# Mutational analysis of a minibinder against an excisionase family DNA-binding protein

A helical tyrosine, flanked by polar side chains and accompanied by many lysines and arginines, distinguishes the site examined here. The target is an excisionase family DNA-binding protein from Bacteria candidate phyla, and the binder is a helical minibinder of 72 residues. All structures and binding effects described below are computed, not measured.

Target sequence: MATAKPHKVLAAGDVAKLLGVSYQYIDKLAQEGKLPFQQTSSGRIFLEEDVMAFKRKRDQKAKRDPRIKLRRRAKQG

Starting binder sequence: QQNYSPEEIEDVADDIKNGKLSRSKARSEKRLFDTIVDGFLRQARAEGLPELVAMALARRAEVNRVVARALQ

Predicted structure:
């Protein structure tokens, strides 16, 4: 038994906060295989790097969609 | 405190509009969409963002039509 590696893991609620979306949406992404996860006895855990990769893809898509140029909030906080 | 984004509204609406959904999947996607839209509308109204309110209502109308057809 040893720590496998120093990866940062996130619970679904943390992912929701990071992406600025609802936890119901995180659940959907996981179920559909769009956001990789590991199932534990305490729920789903997500690698931060996978979440950040998803975020980068979403942010690039948003730049190409002029209808989503609307600034809702400059920062969260 | 929950956050809701325009991106999740568009994504779930697109899945409903473009998907070949079983009746049970249509019901579950509709429940998810309604939950998200209700929260998003509450936020957008509180923040005084009428264009976001209009977008969410338009997506809801589209989704309602598609789901009604699927559950017929």
């Amino acid at each position: 038994m040893a720590t496998a590696k120093p990866h940062k893991v996130l619970a679904a609620g943390d992912v929701a906060k990071l992406l600025g979306v609802s936890y119901q949406y995180i659940d959907k992404l996981a179920q559909e295989g769009k956001l990789p996860f590991q199932q534990t006895s305490s729920g789903r855990i997500f690698l931060e790097e996978d979440v950040m990769a998803f975020k980068r893809k979403r942010d690039q898509k948003a730049k190409r969609d002029p209808r989503i140029k609307l600034r809702r909030r400059a920062k969260q906080g | 405190q929950q956050n809701y984004s325009p991106e999740e509204i568009e994504d779930v609406a697109d899945d409903i509009k473009n998907g070949k959904l079983s009746r049970s999947k249509a019901r579950s996607e509709k429940r998810l969409f309604d939950t998200i839209v209700d929260g998003f509308l509450r936020q957008a109204r509180a923040e005084g963002l009428p264009e976001l309110v209009a977008m969410a209502l338009a997506r809801r109308a589209e989704v309602n039509r598609v789901v009604a057809r699927a559950l017929q």

In the starting model, binder E8, D11 and V12 gather around that tyrosine, target Y25, while the binder's N-terminal loop runs along target G20 to Q24. Each step introduces mutations into the parent sequence, meaning the best design up to that point, and is judged against it.

## The second helix and the N-terminal loop

The first step, K25F/I36R, is predicted to bind far worse than the parent sequence. Binder K25 originally grazes target E32, and binder I36 lies at the edge of target S22 and Y25; after mutation, the binder has no reliable placement. Losing a lysine near an acid, or bringing an arginine to a basic surface, could be responsible, but such light contacts explain little.

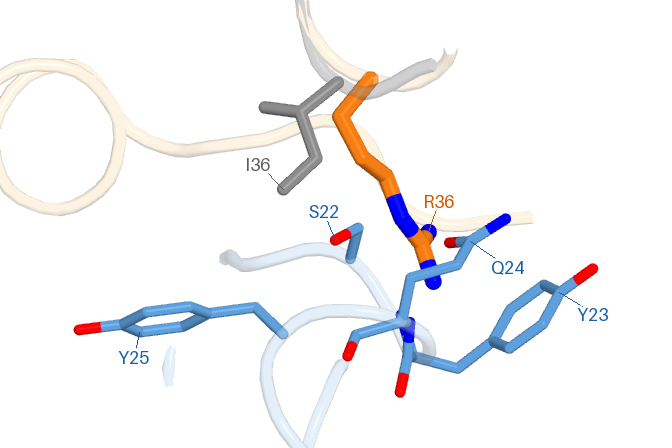
I36R laid onto the parent pose near target S22, Y23, Q24 and Y25, with the old side chain in gray, the new one in orange and target residues in blue. Dashes in these pictures mark polar contacts in a single prediction; the text follows the consensus of the predictions, so the two can differ.

With E29K/I36L, the modelled interaction gets much weaker. Binder E29 forms a salt bridge with target K28, although it also sits near the like-charged target E32. The variant's contacts cannot be assigned, but a lysine would presumably turn the attraction to K28 into repulsion. The conservative I36L may also contribute.

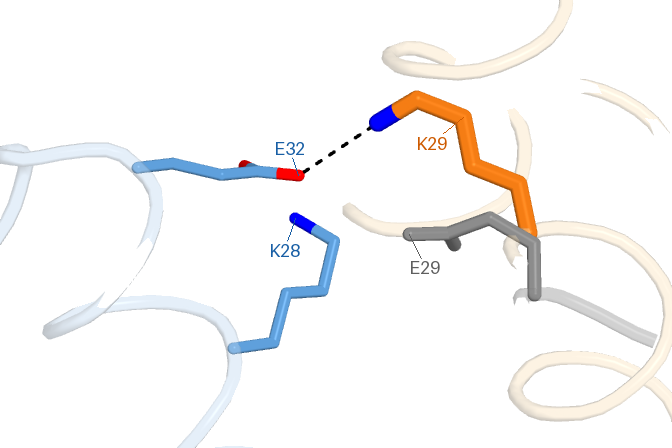
E29K beside target K28 and E32.

Q2K/Q43W underperforms by a wide margin in silico. Binder Q2 rests against target S22 and Y23, hydrogen bonding to the Y23 backbone and to Q24, whereas binder Q43 makes no persistent contact. The variant finds no dependable binding mode. A glutamine amide can both donate and accept hydrogen bonds, so lysine, which only donates, may be a poor substitute.

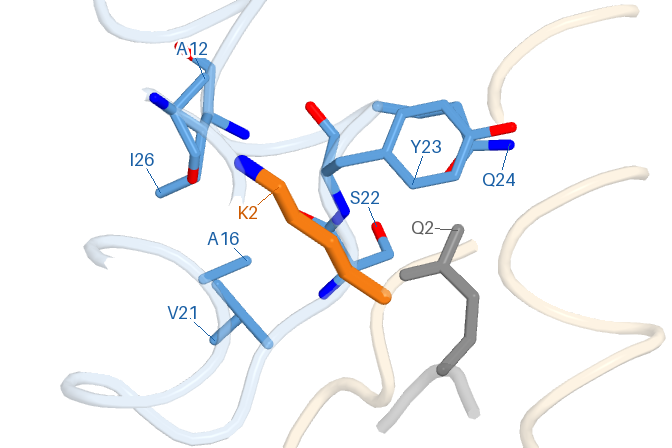
Q2K laid onto the parent pose, with target residues including S22, Y23 and Q24.

The pair L32N/E47W is expected to hurt binding severely. Binder L32 lies against target Q24 and K28, and binder E47 only skims target R73. With both replaced, the complex is poorly defined. Leucine can cover the aliphatic portions of long polar side chains, a role that asparagine probably fills less well.

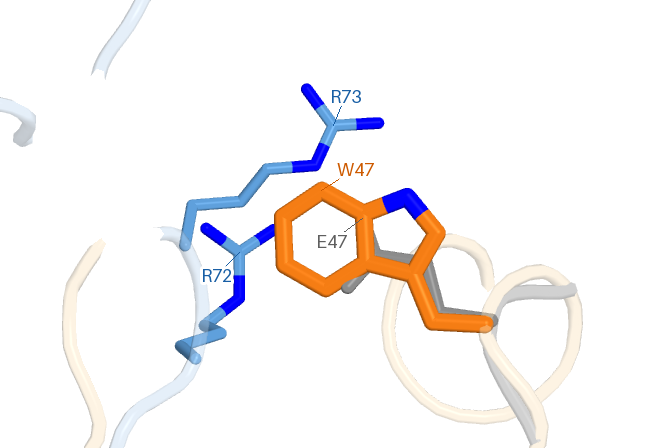
E47W laid onto the parent pose near target R72 and R73.

E7W/L32S is predicted to diminish binding greatly. Binder E7, on the first helix, sits against target R58 and I68, where an acid suits the local charge. Tryptophan removes that charge and adds bulk, while serine at binder position 32 offers little surface to target Q24 and K28. Either change could explain why no convincing arrangement emerges.

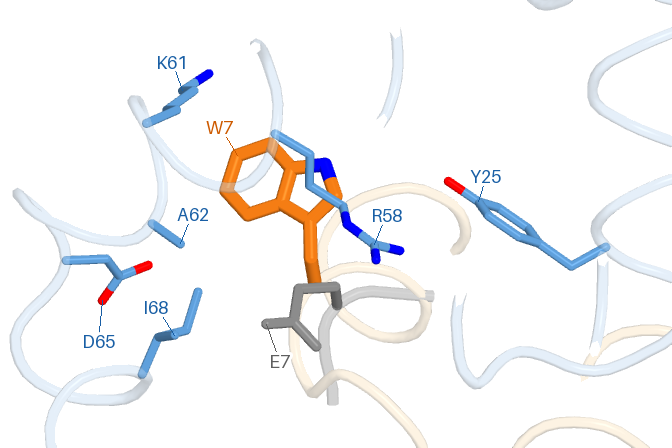
E7W among target residues including Y25, R58, A62 and I68.

Combining Q2P/E29K makes the modelled interaction far weaker, and leaves the binder's position uncertain. Proline lacks the amide with which binder Q2 engages target Y23 and Q24, and lysine at binder position 29 cannot form a salt bridge with target K28. Both steps containing E29K fare badly, although neither isolates it.

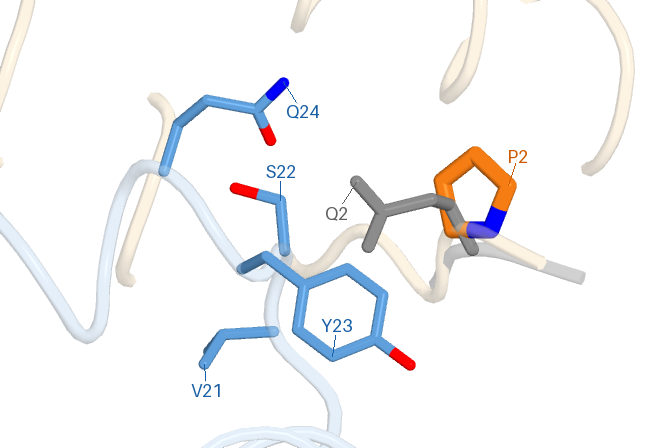
Q2P beside target V21, S22, Y23 and Q24.

The Q2Y/Q43E variant is predicted to bind much worse, with no trustworthy contacts to inspect. Tyrosine can hydrogen bond, but its hydroxyl sits at the end of a rigid ring and may miss the partners that binder Q2 finds on target Y23 and Q24. An effect of the new charge at binder position 43 cannot be excluded.

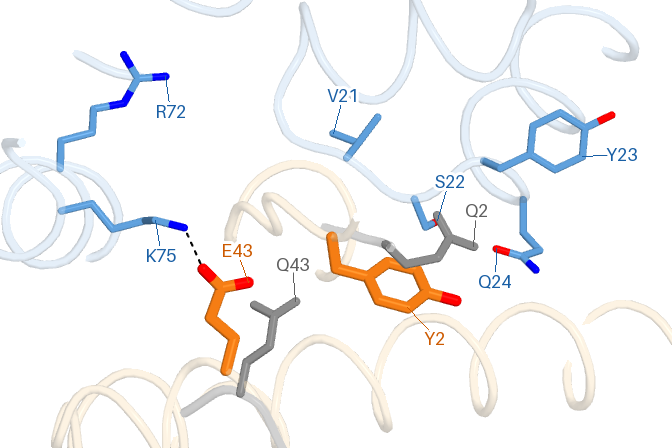
Q2Y and Q43E with target V21 to Q24, R72 and K75.

## The surface around target Y25 and K28

Q2P/V12L underperforms the parent sequence in silico. Binder P2 loses the glutamine's hold on target S22, Y23 and Q24, while L12 lies against target Y25 and K28 as valine did. A new backbone hydrogen bond links binder Y4 with target R71, apparently without compensating. The lost loop contacts are the likeliest cause, and the milder decline than with Q2P/E29K suggests that the accompanying mutation matters too.

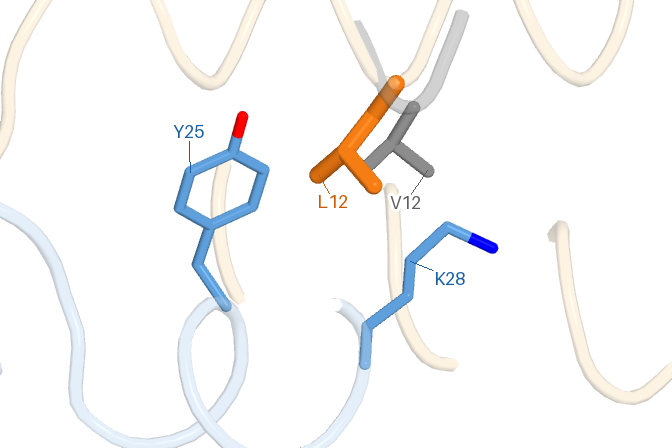
V12L beside target Y25 and K28.

For V12W/E47Y, predicted binding is far worse. Binder V12 fits against target Y25 and K28, whereas binder E47 is only marginally involved with target R73. The variant cannot be placed with confidence. One reasonable inference is that an indole is too large for the space valine occupies.

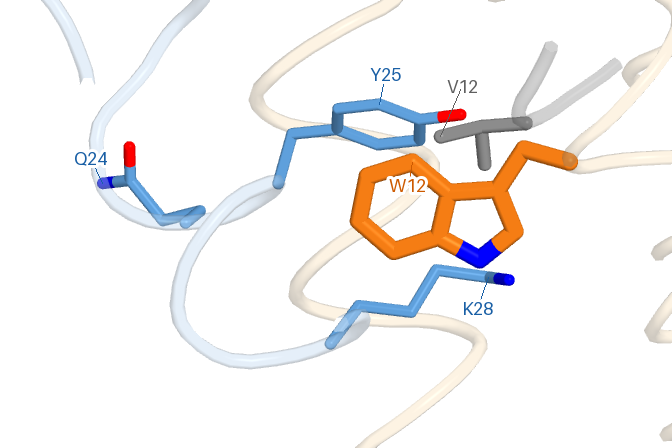
V12W with target Q24, Y25 and K28.

Q2I/V12G is expected to hurt considerably, and yields no settled complex. Isoleucine cannot reproduce the side-chain hydrogen bonding of binder Q2. Glycine removes the side chain that meets target Y25 and K28, and may also destabilize the binder's first helix. The starting design therefore remains the parent sequence.

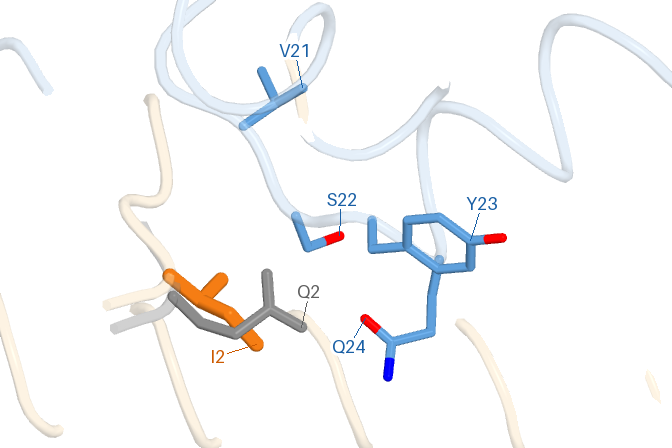
Q2I beside target V21, S22, Y23 and Q24.

## The target's basic C-terminal segment and its surroundings

L52D/L57E is predicted to boost binding, and becomes the parent sequence. Neither leucine, both on the binder's third helix, has a lasting contact with the target. Afterwards, binder D52 just reaches target R71, E57 still has no regular partner, and binder E10 comes to rest against target R67. Added negative charge may complement this arginine-rich segment, although the direct contacts are too slight to establish that or to credit either mutation.

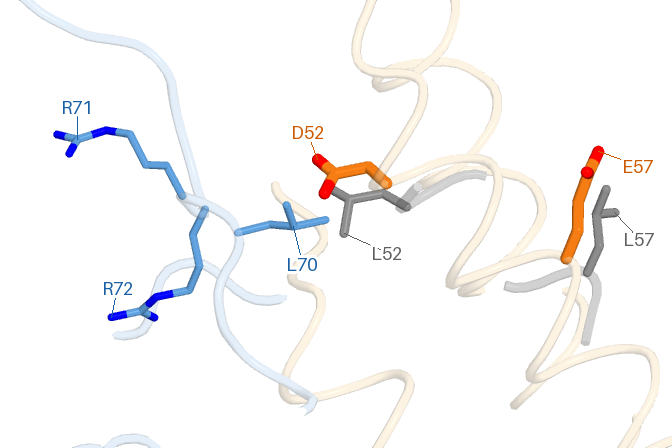
L52D and L57E with target L70, R71 and R72.

Adding I36N/E51K makes the modelled interaction much weaker. Binder I36 has only glancing contact with target S22 and Y25, as does binder E51 with target L70, and the variant's geometry is unresolved. Charge reversal beside the basic segment is a plausible cause, as is the loss of a hydrophobic residue that may support the binder's fold.

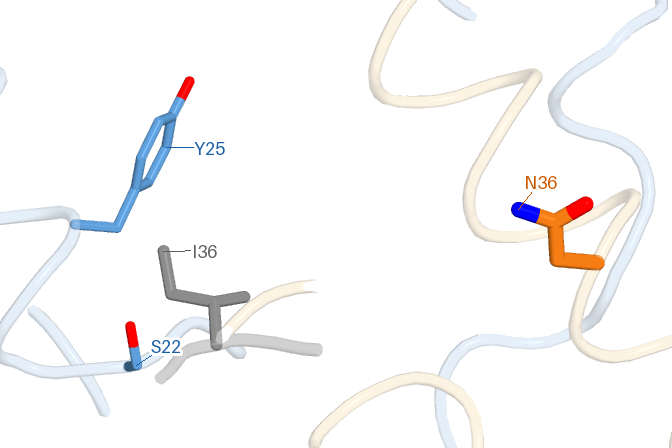
I36N laid onto the parent pose near target S22 and Y25.

E10I/V12I outperforms the parent sequence in silico, and both mutations are carried forward. Binder I10 keeps the glutamate's contact with target R67 and I68 but gives up its salt bridge to R67. Binder I12 stays against target Y25 and K28, adding one carbon while retaining valine's beta branching.

The interface also shifts elsewhere: binder I36 meets target Q24 as binder T35 leaves it, binder E51 settles against target K69, and binder D52 forms a salt bridge with target R72. Better nonpolar fit along the first helix may allow this adjustment, but the contributions of the two isoleucines cannot be separated.

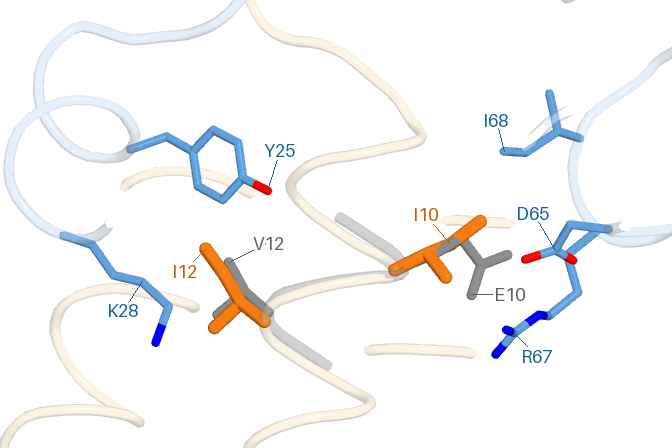
E10I and V12I with target Y25, K28, D65, R67 and I68.

## Positions away from the contact surface

A46S/N64D is predicted to diminish binding sharply. Neither binder residue consistently touches the target in the parent sequence, yet the variant has no reliable docking position. The contacts do not explain this result; an effect on the binder's own helices is possible.

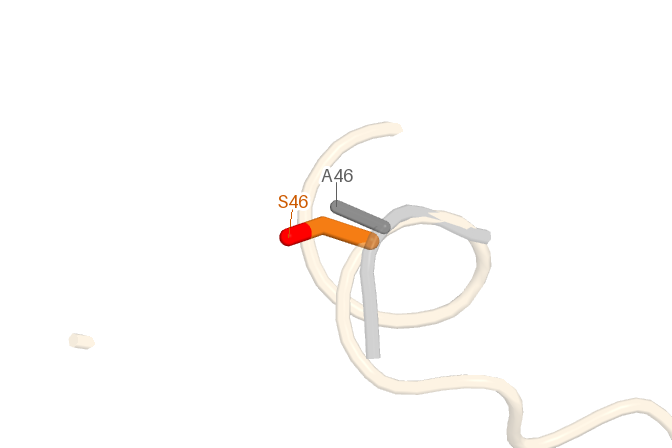
A46S laid onto the parent pose, with no target residue close enough to be drawn.

## The first helix and its neighbours

With E8I/E29V, the binder is predicted to bind far worse. Binder E8 lies against target V21 and Y25 and hydrogen bonds to both the backbone and side chain of target S22, while binder E29 pairs with target K28. No clear complex is obtained for the variant. Aliphatic side chains can supply none of these polar interactions, which probably accounts for the decline.

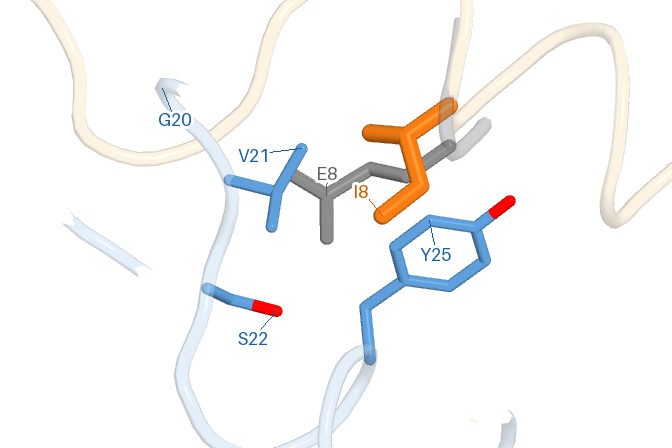
E8I laid onto the parent pose near target G20, V21, S22 and Y25.

S5V/K17Y underperforms heavily in silico, leaving the binding mode undetermined. Binder S5 only brushes target G20, V21 and Q76, and binder K17 sits near the like-charged target R67, so the contacts offer no evident explanation. Serine often caps the start of a helix, and valine may remove such a cap here.

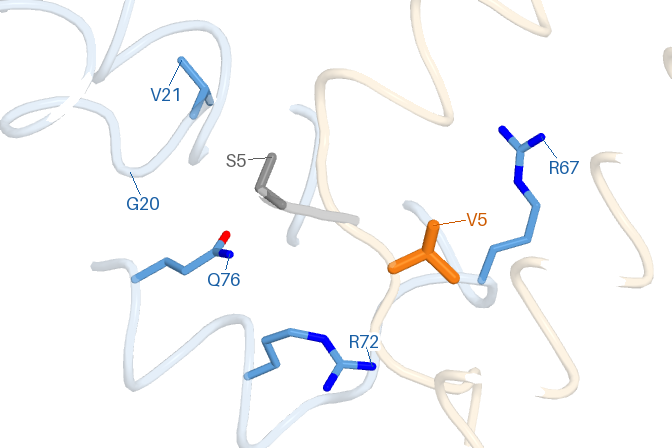
S5V laid onto the parent pose, with target residues including G20, V21 and Q76.

P6F/D52L is expected to hurt binding greatly. Both binder residues engage target R72, P6 through close packing and D52 through a salt bridge, and their replacements cannot be located reliably against the target. Leucine forfeits the charge pair, while phenylalanine may crowd the arginine or alter the start of the helix. Because the starting design docks with L52, loss of the acid may not be the whole explanation.

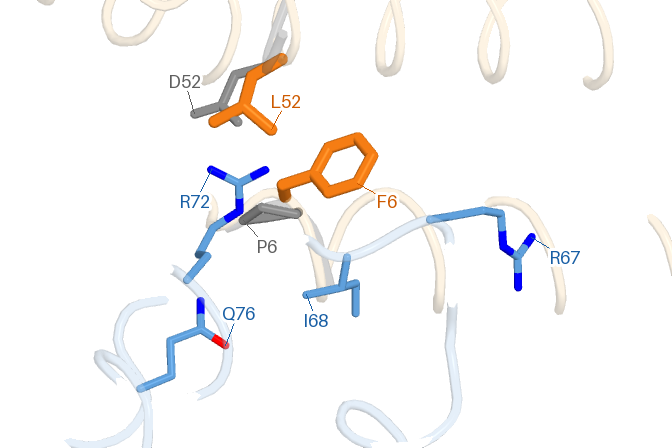
D52L and P6F laid onto the parent pose near target R67, I68, R72 and Q76.

## The interface as a whole

The best design carries E10I/V12I/L52D/L57E. It is predicted to bind far better than the starting design, and its interface is modelled with confidence.

Final binder sequence: QQNYSPEEIIDIADDIKNGKLSRSKARSEKRLFDTIVDGFLRQARAEGLPEDVAMAEARRAEVNRVVARALQ

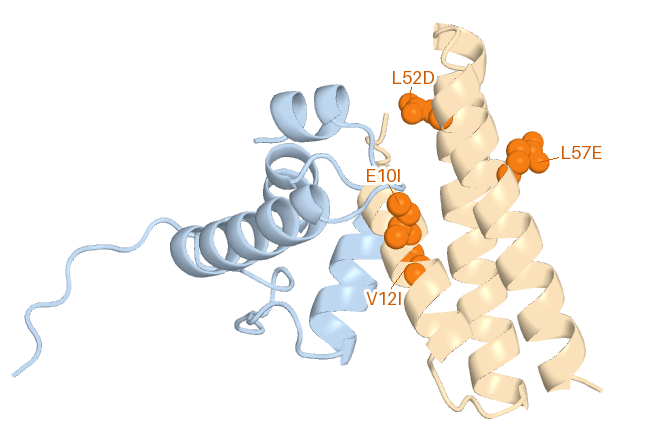
The final complex, with the target in pale blue, the binder in pale orange and side chains that differ from the start as orange spheres.

The predictions favor a binder that meets target S22 to Y25 with well-placed hydrogen bonds, supplied here by the amide of Q2, the backbone of N3 and the carboxylates of E8 and D11. Beside these, they favor medium-sized aliphatic side chains: binder I12 against target Y25 and K28, L32 against Q24 and K28, I36 against Q24, and I10 against R67 and I68. Acids suit the surrounding positive charge, with binder D15 pairing with target K28 and K34, E29 with K28, D14 with R67, E51 with R71 and D52 with R72. Binder P6 and E7 add packing against target R72 and against R58 and I68, respectively.

Since every step changes two residues, the cautions for individual positions remain inferences. The predictions argue against replacing binder Q2 or E8, putting tryptophan or glycine at position 12, making position 32 or 36 polar, or removing the acids at 7, 29, 51 and 52. Not every salt bridge needs keeping, as position 10 shows, and residues with little target contact are not necessarily free to change. Overall, the models favor a polar anchor, moderately sized nonpolar side chains around the target tyrosine, and an acidic rim.